User: The binder covers a strand, nearby loops and helical faces of a Pseudomonas tail fiber assembly protein. How does it sit there?

Target: MTMFYSPSAGGFYDDSFKPDDAIELDDEEYAGLVAGQRGNGFIVKDGVVVVAEPQEAPARTPGQICAENALKRDELLDVARLRIAPLKDSVELGLSTDEDVAALTAWRQYRVAVNRVDLSLDPPVWPPRPE

Starting binder: SRRLKLHAFLGPEDRVALFVEEDGEIRAVRLRDLSPRQRRRVERVVGFRPSPDDDPFLTHPAAYERLRAAGWPHFAFAVDD

Computed backbone of the complex, before any changes:
């Protein structure tokens, strides 16, 4: 497997998708960079791709924090919607068990709580998922 | 046979965010929705076995642009369809 680093794109590419500025990495170079970089960035120094020093780490703005949290909130609302729909049907059709009614109540409470989470916090306080 | 362009971003706790690019369109995919061969390709590219846990932030369709803008470690590579 031959991998390349592109300084302009800021990422690793295989041969199929490498940009014109891609720097070829041998397997050991690549493995070392990836193992050292789970959470850090990369730079090119004297034509060699190296792990960035901590000052090169990405910073998250308050706006990015809110936006990331809004994505999570929307996904949790979607999960709740999918869980609630069949439980609601079972209750409305008179086919529900006591467990179905309890689960419906718990998921509805969860959905209300998720919608009210303060998205400006890092991390937000997410309500626990129902069983 | 078809080759897909897969994007991967490394997240915390051995998680990866995955997206397929076709004709300039980006869509999120889950690790569990990949074939065993495709998952092995991902493992070889990122150098570890990603956590199978779904994180809604990492699998949401709109997350690609946010992860690119945030500068998370990024990979782009071919997988077999």
């Amino acid at each position: 497997m031959t991998m390349f680093y592109s300084p302009s794109a800021g990422g690793f590419y295989d041969d199929s998708f490498k940009p014109d500025d891609a720097i070829e990495l041998d397997d050991e170079e690549y493995a070392g960079l990836v193992a050292g970089q789970r959470g850090n960035g990369f730079i090119v120094k004297d034509g060699v791709v190296v792990v960035a020093e901590p000052q090169e780490a990405p910073a998250r703005t308050p706006g990015q924090i809110c936006a990331e949290n809004a994505l999570k909130r929307d996904e949790l609302l979607d999960v709740a919607r999918l869980r609630i729909a069949p439980l609601k049907d079972s209750v409305e059709l008179g086919l529900s068990t006591d467990e179905d009614v309890a689960a419906l109540t718990a998921w509805r409470q969860y959905r209300v709580a998720v919608n009210r989470v303060d998205l400006s916090l890092d991390p937000p306080v997410w309500p626990p998922r129902p069983e | 046979s078809r080759r897909l362009k897969l994007h991967a971003f490394l997240g915390p706790e051995d998680r990866v965010a995955l997206f397929v690019e076709e004709d300039g369109e980006i869509r999120a995919v889950r690790l569990r929705d990949l074939s065993p061969r495709q998952r092995r390709r991902v493992e070889r590219v990122v150098g570890f076995r990603p956590s199978p846990d779904d994180d809604p932030f990492l699998t949401h369709p709109a997350a690609y642009e946010r992860l690119r803008a945030a500068g998370w470690p990024h990979f782009a590579f071919a997988v077999d369809d």

Advisor: Binder residues 74 to 78 form a strand that pairs with the target's Phe12 to Asp14, while the binder's second helix lies against target Leu71. All structures and binding outcomes here come from computation, not measurement.

User: What do the loop edits F57Y and G71S do? Binder Phe57 touches target Glu68 and Leu71; Gly71 has no steady partner.

Advisor: Computed binding stays about the same, so neither is kept. Tyr57 retains only target Leu71 and Ser71 finds no partner, so the added hydroxyls seem to offer little.

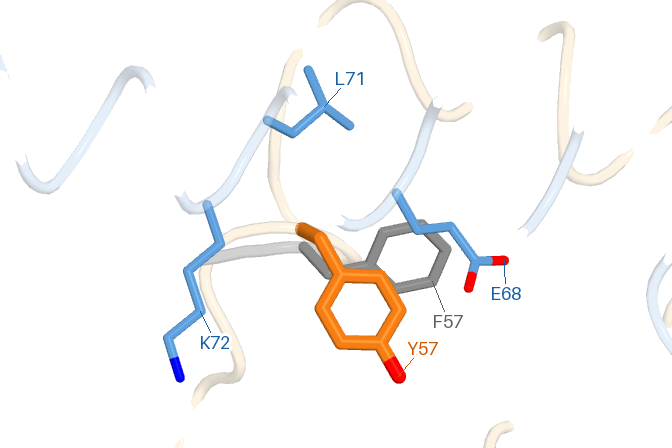
F57Y near target Glu68 and Leu71, with the old side chain gray, the new one orange and target residues blue. Only one of the repeated predictions is pictured each time, with dashes for its possible hydrogen bonds; the text goes by what most predictions agree on, which may be fewer bonds.

User: And R30Y with H60Y, also in loops? Binder Arg30 makes no lasting contact, and His60 rests on target Leu71.

Advisor: The modelled interaction is essentially unchanged, and both are dropped. Binder Tyr30 stays unengaged, while Tyr60 moves to target Glu75, apparently an even trade.

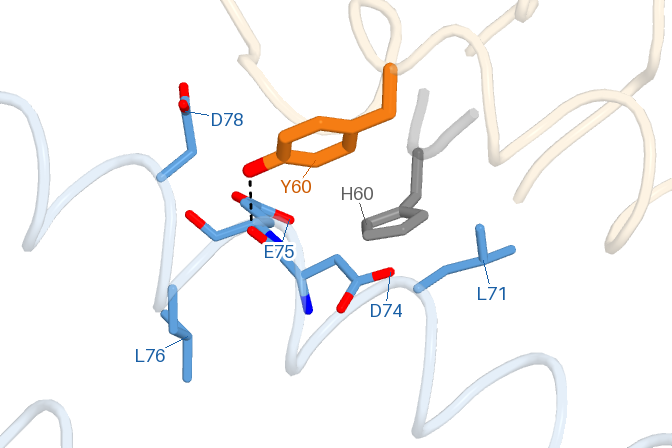
H60Y with target Leu71, Asp74 and Glu75.

User: What about A62R and F75I? The binder's loop residue Ala62 grazes target Leu71, and its strand residue Phe75 contacts target Phe12, Tyr30 and Val34.

Advisor: Computed binding goes up, making this the best design so far. Arg62 has no steady partner and Ile75 keeps only target Phe12, though binder Ala70 gains target Glu68. Branched isoleucine suits strands, which may help, but neither edit is isolated.

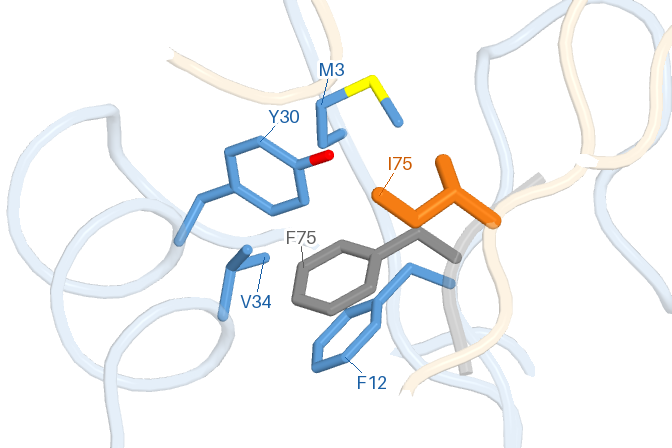
F75I among target Phe12, Tyr30 and Val34.

User: Next, R15W and R44E? Binder Arg15, in a strand, holds nothing steadily; Arg44, in the first helix, brushes target Met1.

Advisor: This mutant is predicted to bind more weakly and is discarded. The new residues engage no more than the old, but the binder shifts and loses some second-helix contacts. Removing positive charge near an acidic surface might contribute.

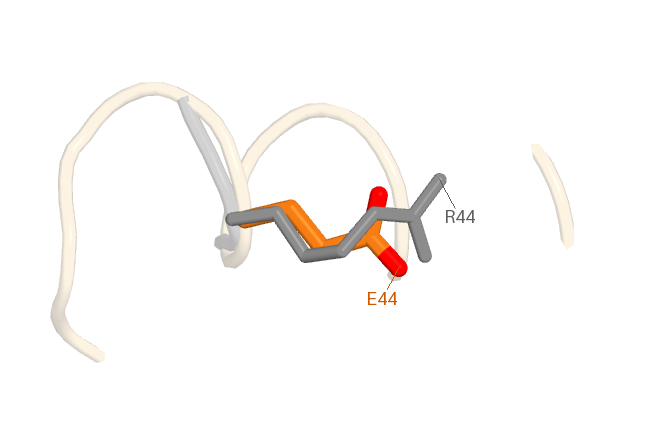
R44E, with the old binder overlaid on the new pose and no target residue close enough to draw.

User: How about G11E, D55Y and A70R? Binder Gly11 and Asp55 lack steady partners; Ala70, in the second helix, sits against target Ala67 and Glu68.

Advisor: The modelled interaction gets weaker, so none stays. Glu11 and Tyr55 find no partner. Arg70 forms a salt bridge with target Glu68 but approaches target Arg60, and neighboring helix contacts disappear, suggesting repulsion or crowding.

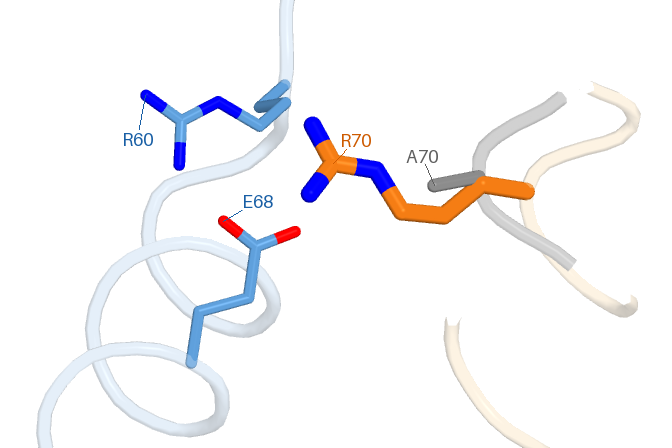
A70R with target Arg60 and Glu68, the old binder overlaid on the new pose.

User: And L58P, A63K and A69L? Binder Leu58, in a loop, and Ala63, in the second helix, now lack steady contacts; Ala69 skims target Gln64 and Ala67.

Advisor: Together they are predicted to strengthen binding, and all carry forward. Lys63 reaches target Leu71, Leu69 still only skims, and Pro58 stays unengaged. Lysine's long hydrocarbon stem or a stiffer loop could be responsible.

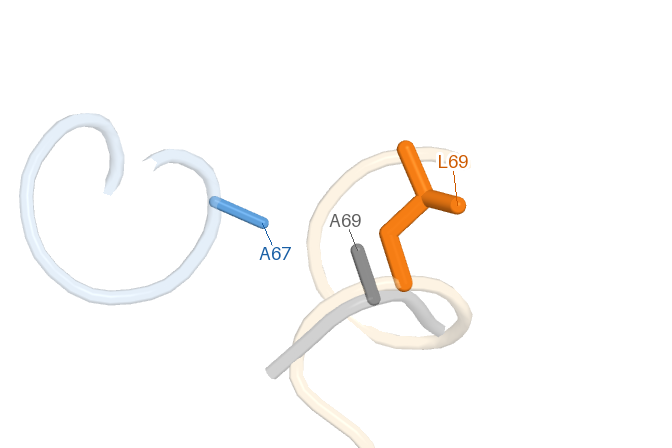
A69L beside target Ala67.

User: What of R66L alone? Binder Arg66, in the second helix, touches target Ala70 and Leu71 and forms a salt bridge with Asp74, close to the target's positive Arg73.

Advisor: Computed binding holds level, so arginine stays. Leu66 lies against target Ala67, Ala70 and Leu71. Nonpolar contact and relief from repulsion plausibly offset the lost salt bridge.

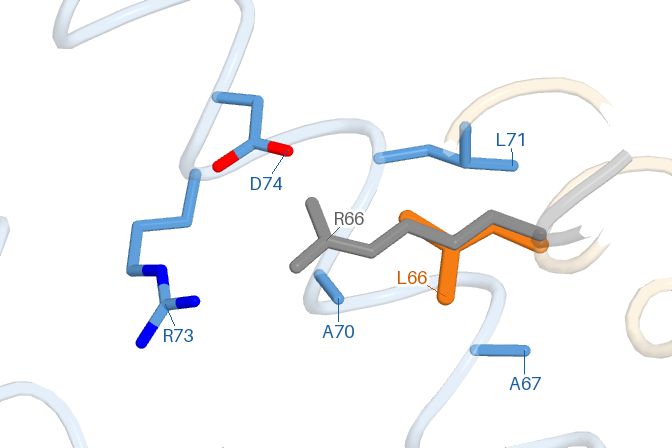
R66L with target Ala67, Ala70, Leu71, Arg73 and Asp74.

User: And L67I next door, where the binder's leucine meets target Leu71?

Advisor: It is predicted to bind about as tightly and is not adopted. Ile67 also meets target Leu71, so either nonpolar shape seems adequate.

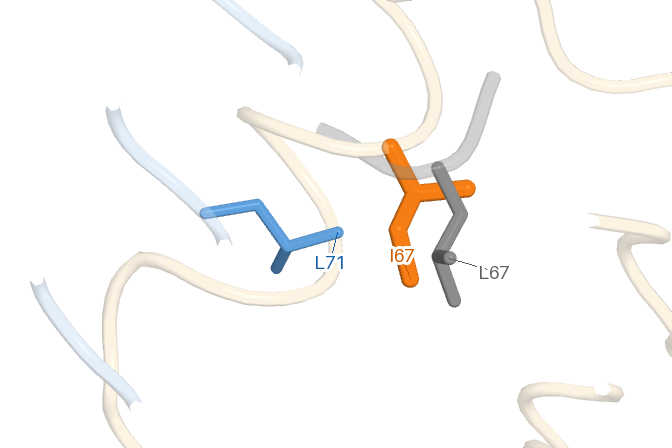
L67I beside target Leu71.

User: What does P73L do? Binder Pro73 begins the pairing strand and leans on target Arg38.

Advisor: The modelled interaction gets stronger, giving a new best design so far. Leu73 nestles among target Phe12, Val34, Gln37 and Phe42, probably filling a largely hydrophobic pocket that proline cannot reach.

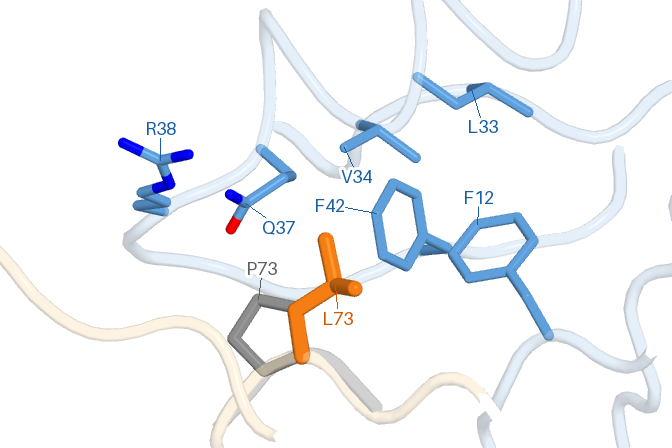
P73L among target Phe12, Val34, Gln37, Arg38 and Phe42.

User: Then P56E, L67N and L73F? Binder Pro56 has no steady partner, Leu67 touches target Leu71, and Leu73 occupies that pocket.

Advisor: Computed binding goes down, and the edits are dropped. Glu56 is unengaged, Asn67 loses target Leu71, and Phe73 keeps the pocket except for Gln37. Polar asparagine facing a leucine is a likely cost, though the others may contribute.

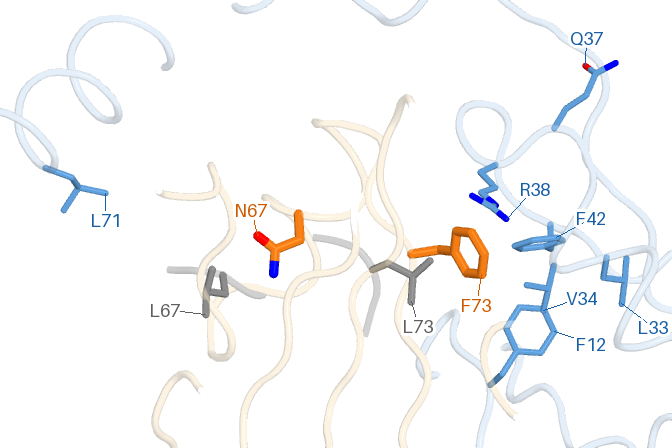
L73F and L67N with target Phe12, Val34, Phe42 and Leu71.

User: What about K5I, G11E and L69S? In the binder's first strand, Lys5 rests on target Phe17 and Gly11 grazes Arg38; Leu69 skims target Gln64 and Ala67.

Advisor: The combination is predicted to impair binding and is set aside. Ile5 keeps target Phe17, Glu11 has no partner, and Ser69 brushes target Glu68. The binder repositions, breaking Arg66's salt bridge with target Asp74. G11E recurs in weaker mutants, making it suspect, but is never tested alone.

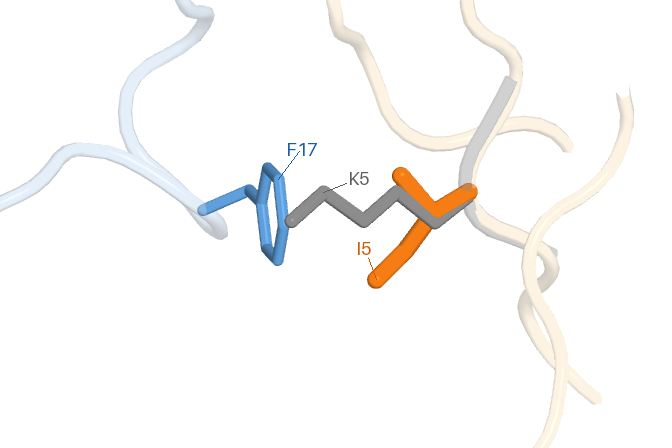
K5I beside target Phe17, the old binder overlaid on the new pose.

User: And E22D, at a binder strand position without steady target contact?

Advisor: Computed binding hardly moves, so glutamate remains. Asp22 is equally unengaged and carries the same charge, which probably explains it.

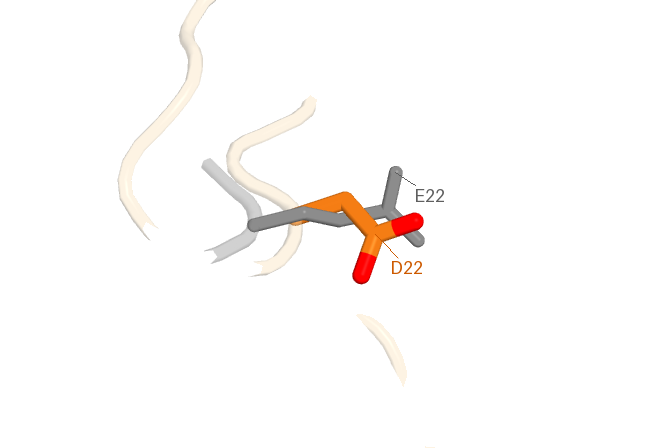
E22D, with no target residue near enough to draw.

User: How do V46L, D54T and R66L fare? Binder Val46, in the first helix, brushes target Val34; Asp54, in a loop, has no partner; Arg66 still contacts target Ala70, Leu71 and Asp74.

Advisor: This mutant is predicted to bind more tightly and becomes the best design so far. Leu46 still only brushes, Thr54 is unengaged, and Leu66 covers target Ala67, Ala70 and Leu71. Binder Phe57 gains target Val79 and Leu82, perhaps through a resettled loop. R66L alone was neutral earlier, so the other edits or the changed context probably matter.

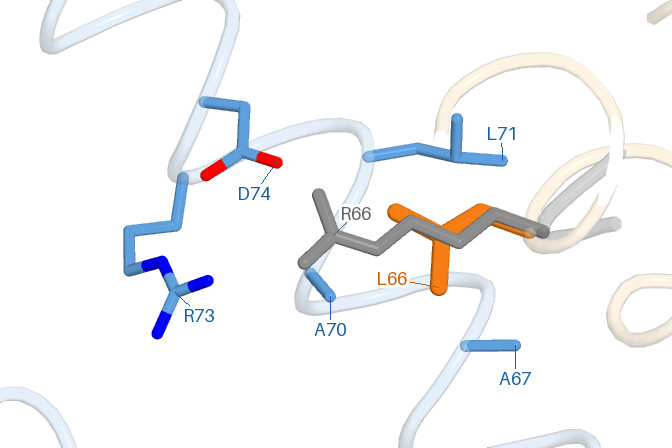
R66L with target Ala67, Ala70, Leu71 and Asp74.

User: What about L69Y and A76K? Binder Leu69 skims target Gln64 and Ala67; Ala76 makes backbone hydrogen bonds with target Phe12 and Asp14 and touches Tyr13.

Advisor: They are predicted to weaken binding, so neither is kept. Tyr69 reaches target Gly63 and Ala67, and Lys76 preserves alanine's contacts. The binder loop loses target Asp74 and Glu75, but the contacts don't clearly explain the decline.

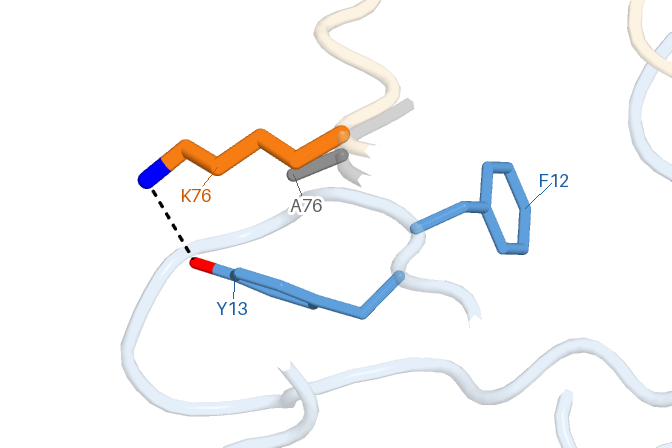
A76K beside target Phe12 and Tyr13.

User: And A70V, L73R and F77Y? Binder Ala70 touches target Ala67 and Glu68, with a backbone hydrogen bond to Gln64; Leu73 contacts target Phe12, Gln37 and Phe42; Phe77 rests on target Asp14.

Advisor: Computed binding goes down sharply, and all are discarded. Val70 loses that hydrogen bond but adds target Leu71, while Tyr77 keeps target Asp14. Arg73 hydrogen-bonds to the target backbone around Val34, yet loses Phe12 and sits near target Arg38. Positive charge in this greasy pocket, beside another arginine, is plausibly the main cost.

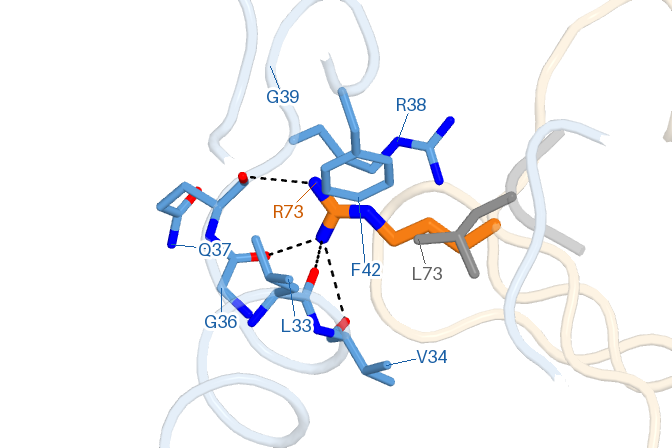
L73R with target Val34, Gln37, Arg38 and Phe42.

User: What of L66F, L67I and F77Y? Binder Leu66 covers target Ala67, Ala70 and Leu71, Leu67 meets target Leu71, and Phe77 touches target Asp14.

Advisor: The modelled interaction gets weaker, so these are dropped. Phe66 keeps only target Leu71, Ile67 holds its contact, and Tyr77 adds target Met1, while binder Arg41 loses its salt bridge with target Asp14. Since L67I alone was neutral, the bulky ring at 66 or the hydroxyl at 77 seems likelier to blame.

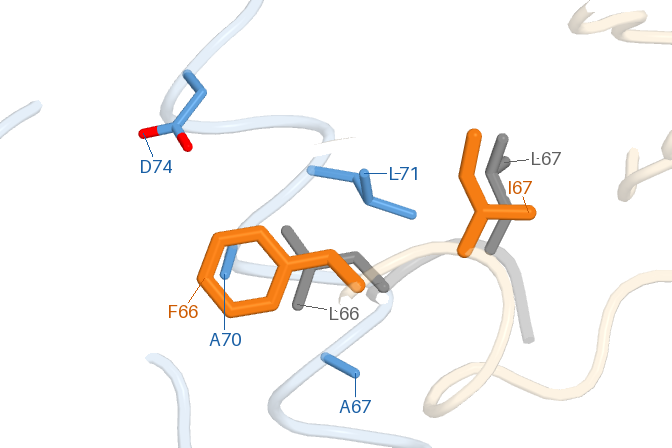
L66F and L67I with target Ala67, Ala70 and Leu71.

User: Which design is best overall, and what does this target want?

Advisor: The best carries V46L, D54T, L58P, A62R, A63K, R66L, A69L, P73L and F75I. It is predicted to bind far more tightly than the start, with a confidently modelled interface.

Final binder: SRRLKLHAFLGPEDRVALFVEEDGEIRAVRLRDLSPRQRRRVERVLGFRPSPDTDPFPTHPRKYELLRLAGWLHIAFAVDD

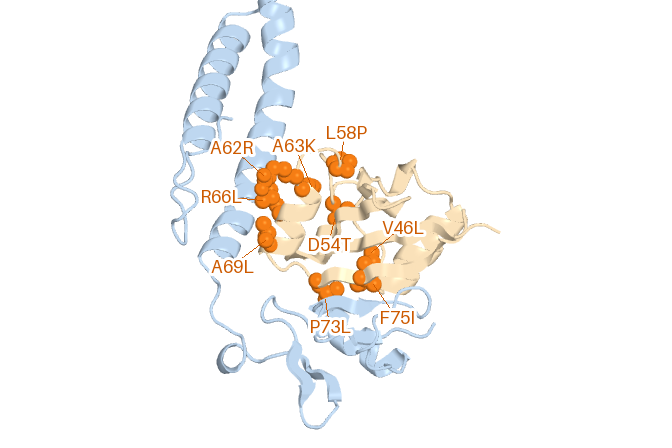
The final complex, target pale blue and binder pale orange, with side chains that differ from the start as orange spheres.

The predictions favor keeping binder strand 74 to 78 paired with target Phe12 to Asp14, with isoleucine at 75 against target Phe12 and binder Arg41 bridging to target Asp14. The clearest single gain is leucine at binder 73, in the pocket of target Phe12, Gln37 and Phe42.

Along the target helix bearing Leu71, they favor aliphatic side chains at binder 66 and 67, although arginine also serves at 66, and a small alanine at 70. Binder Phe57 supplies an aromatic ring against target Val79 and Leu82.

They disfavor mutants with arginine at binder 73, bulk at 70, asparagine at 67, glutamate at 11 or tyrosine at 77, though each of those warnings comes from combined edits.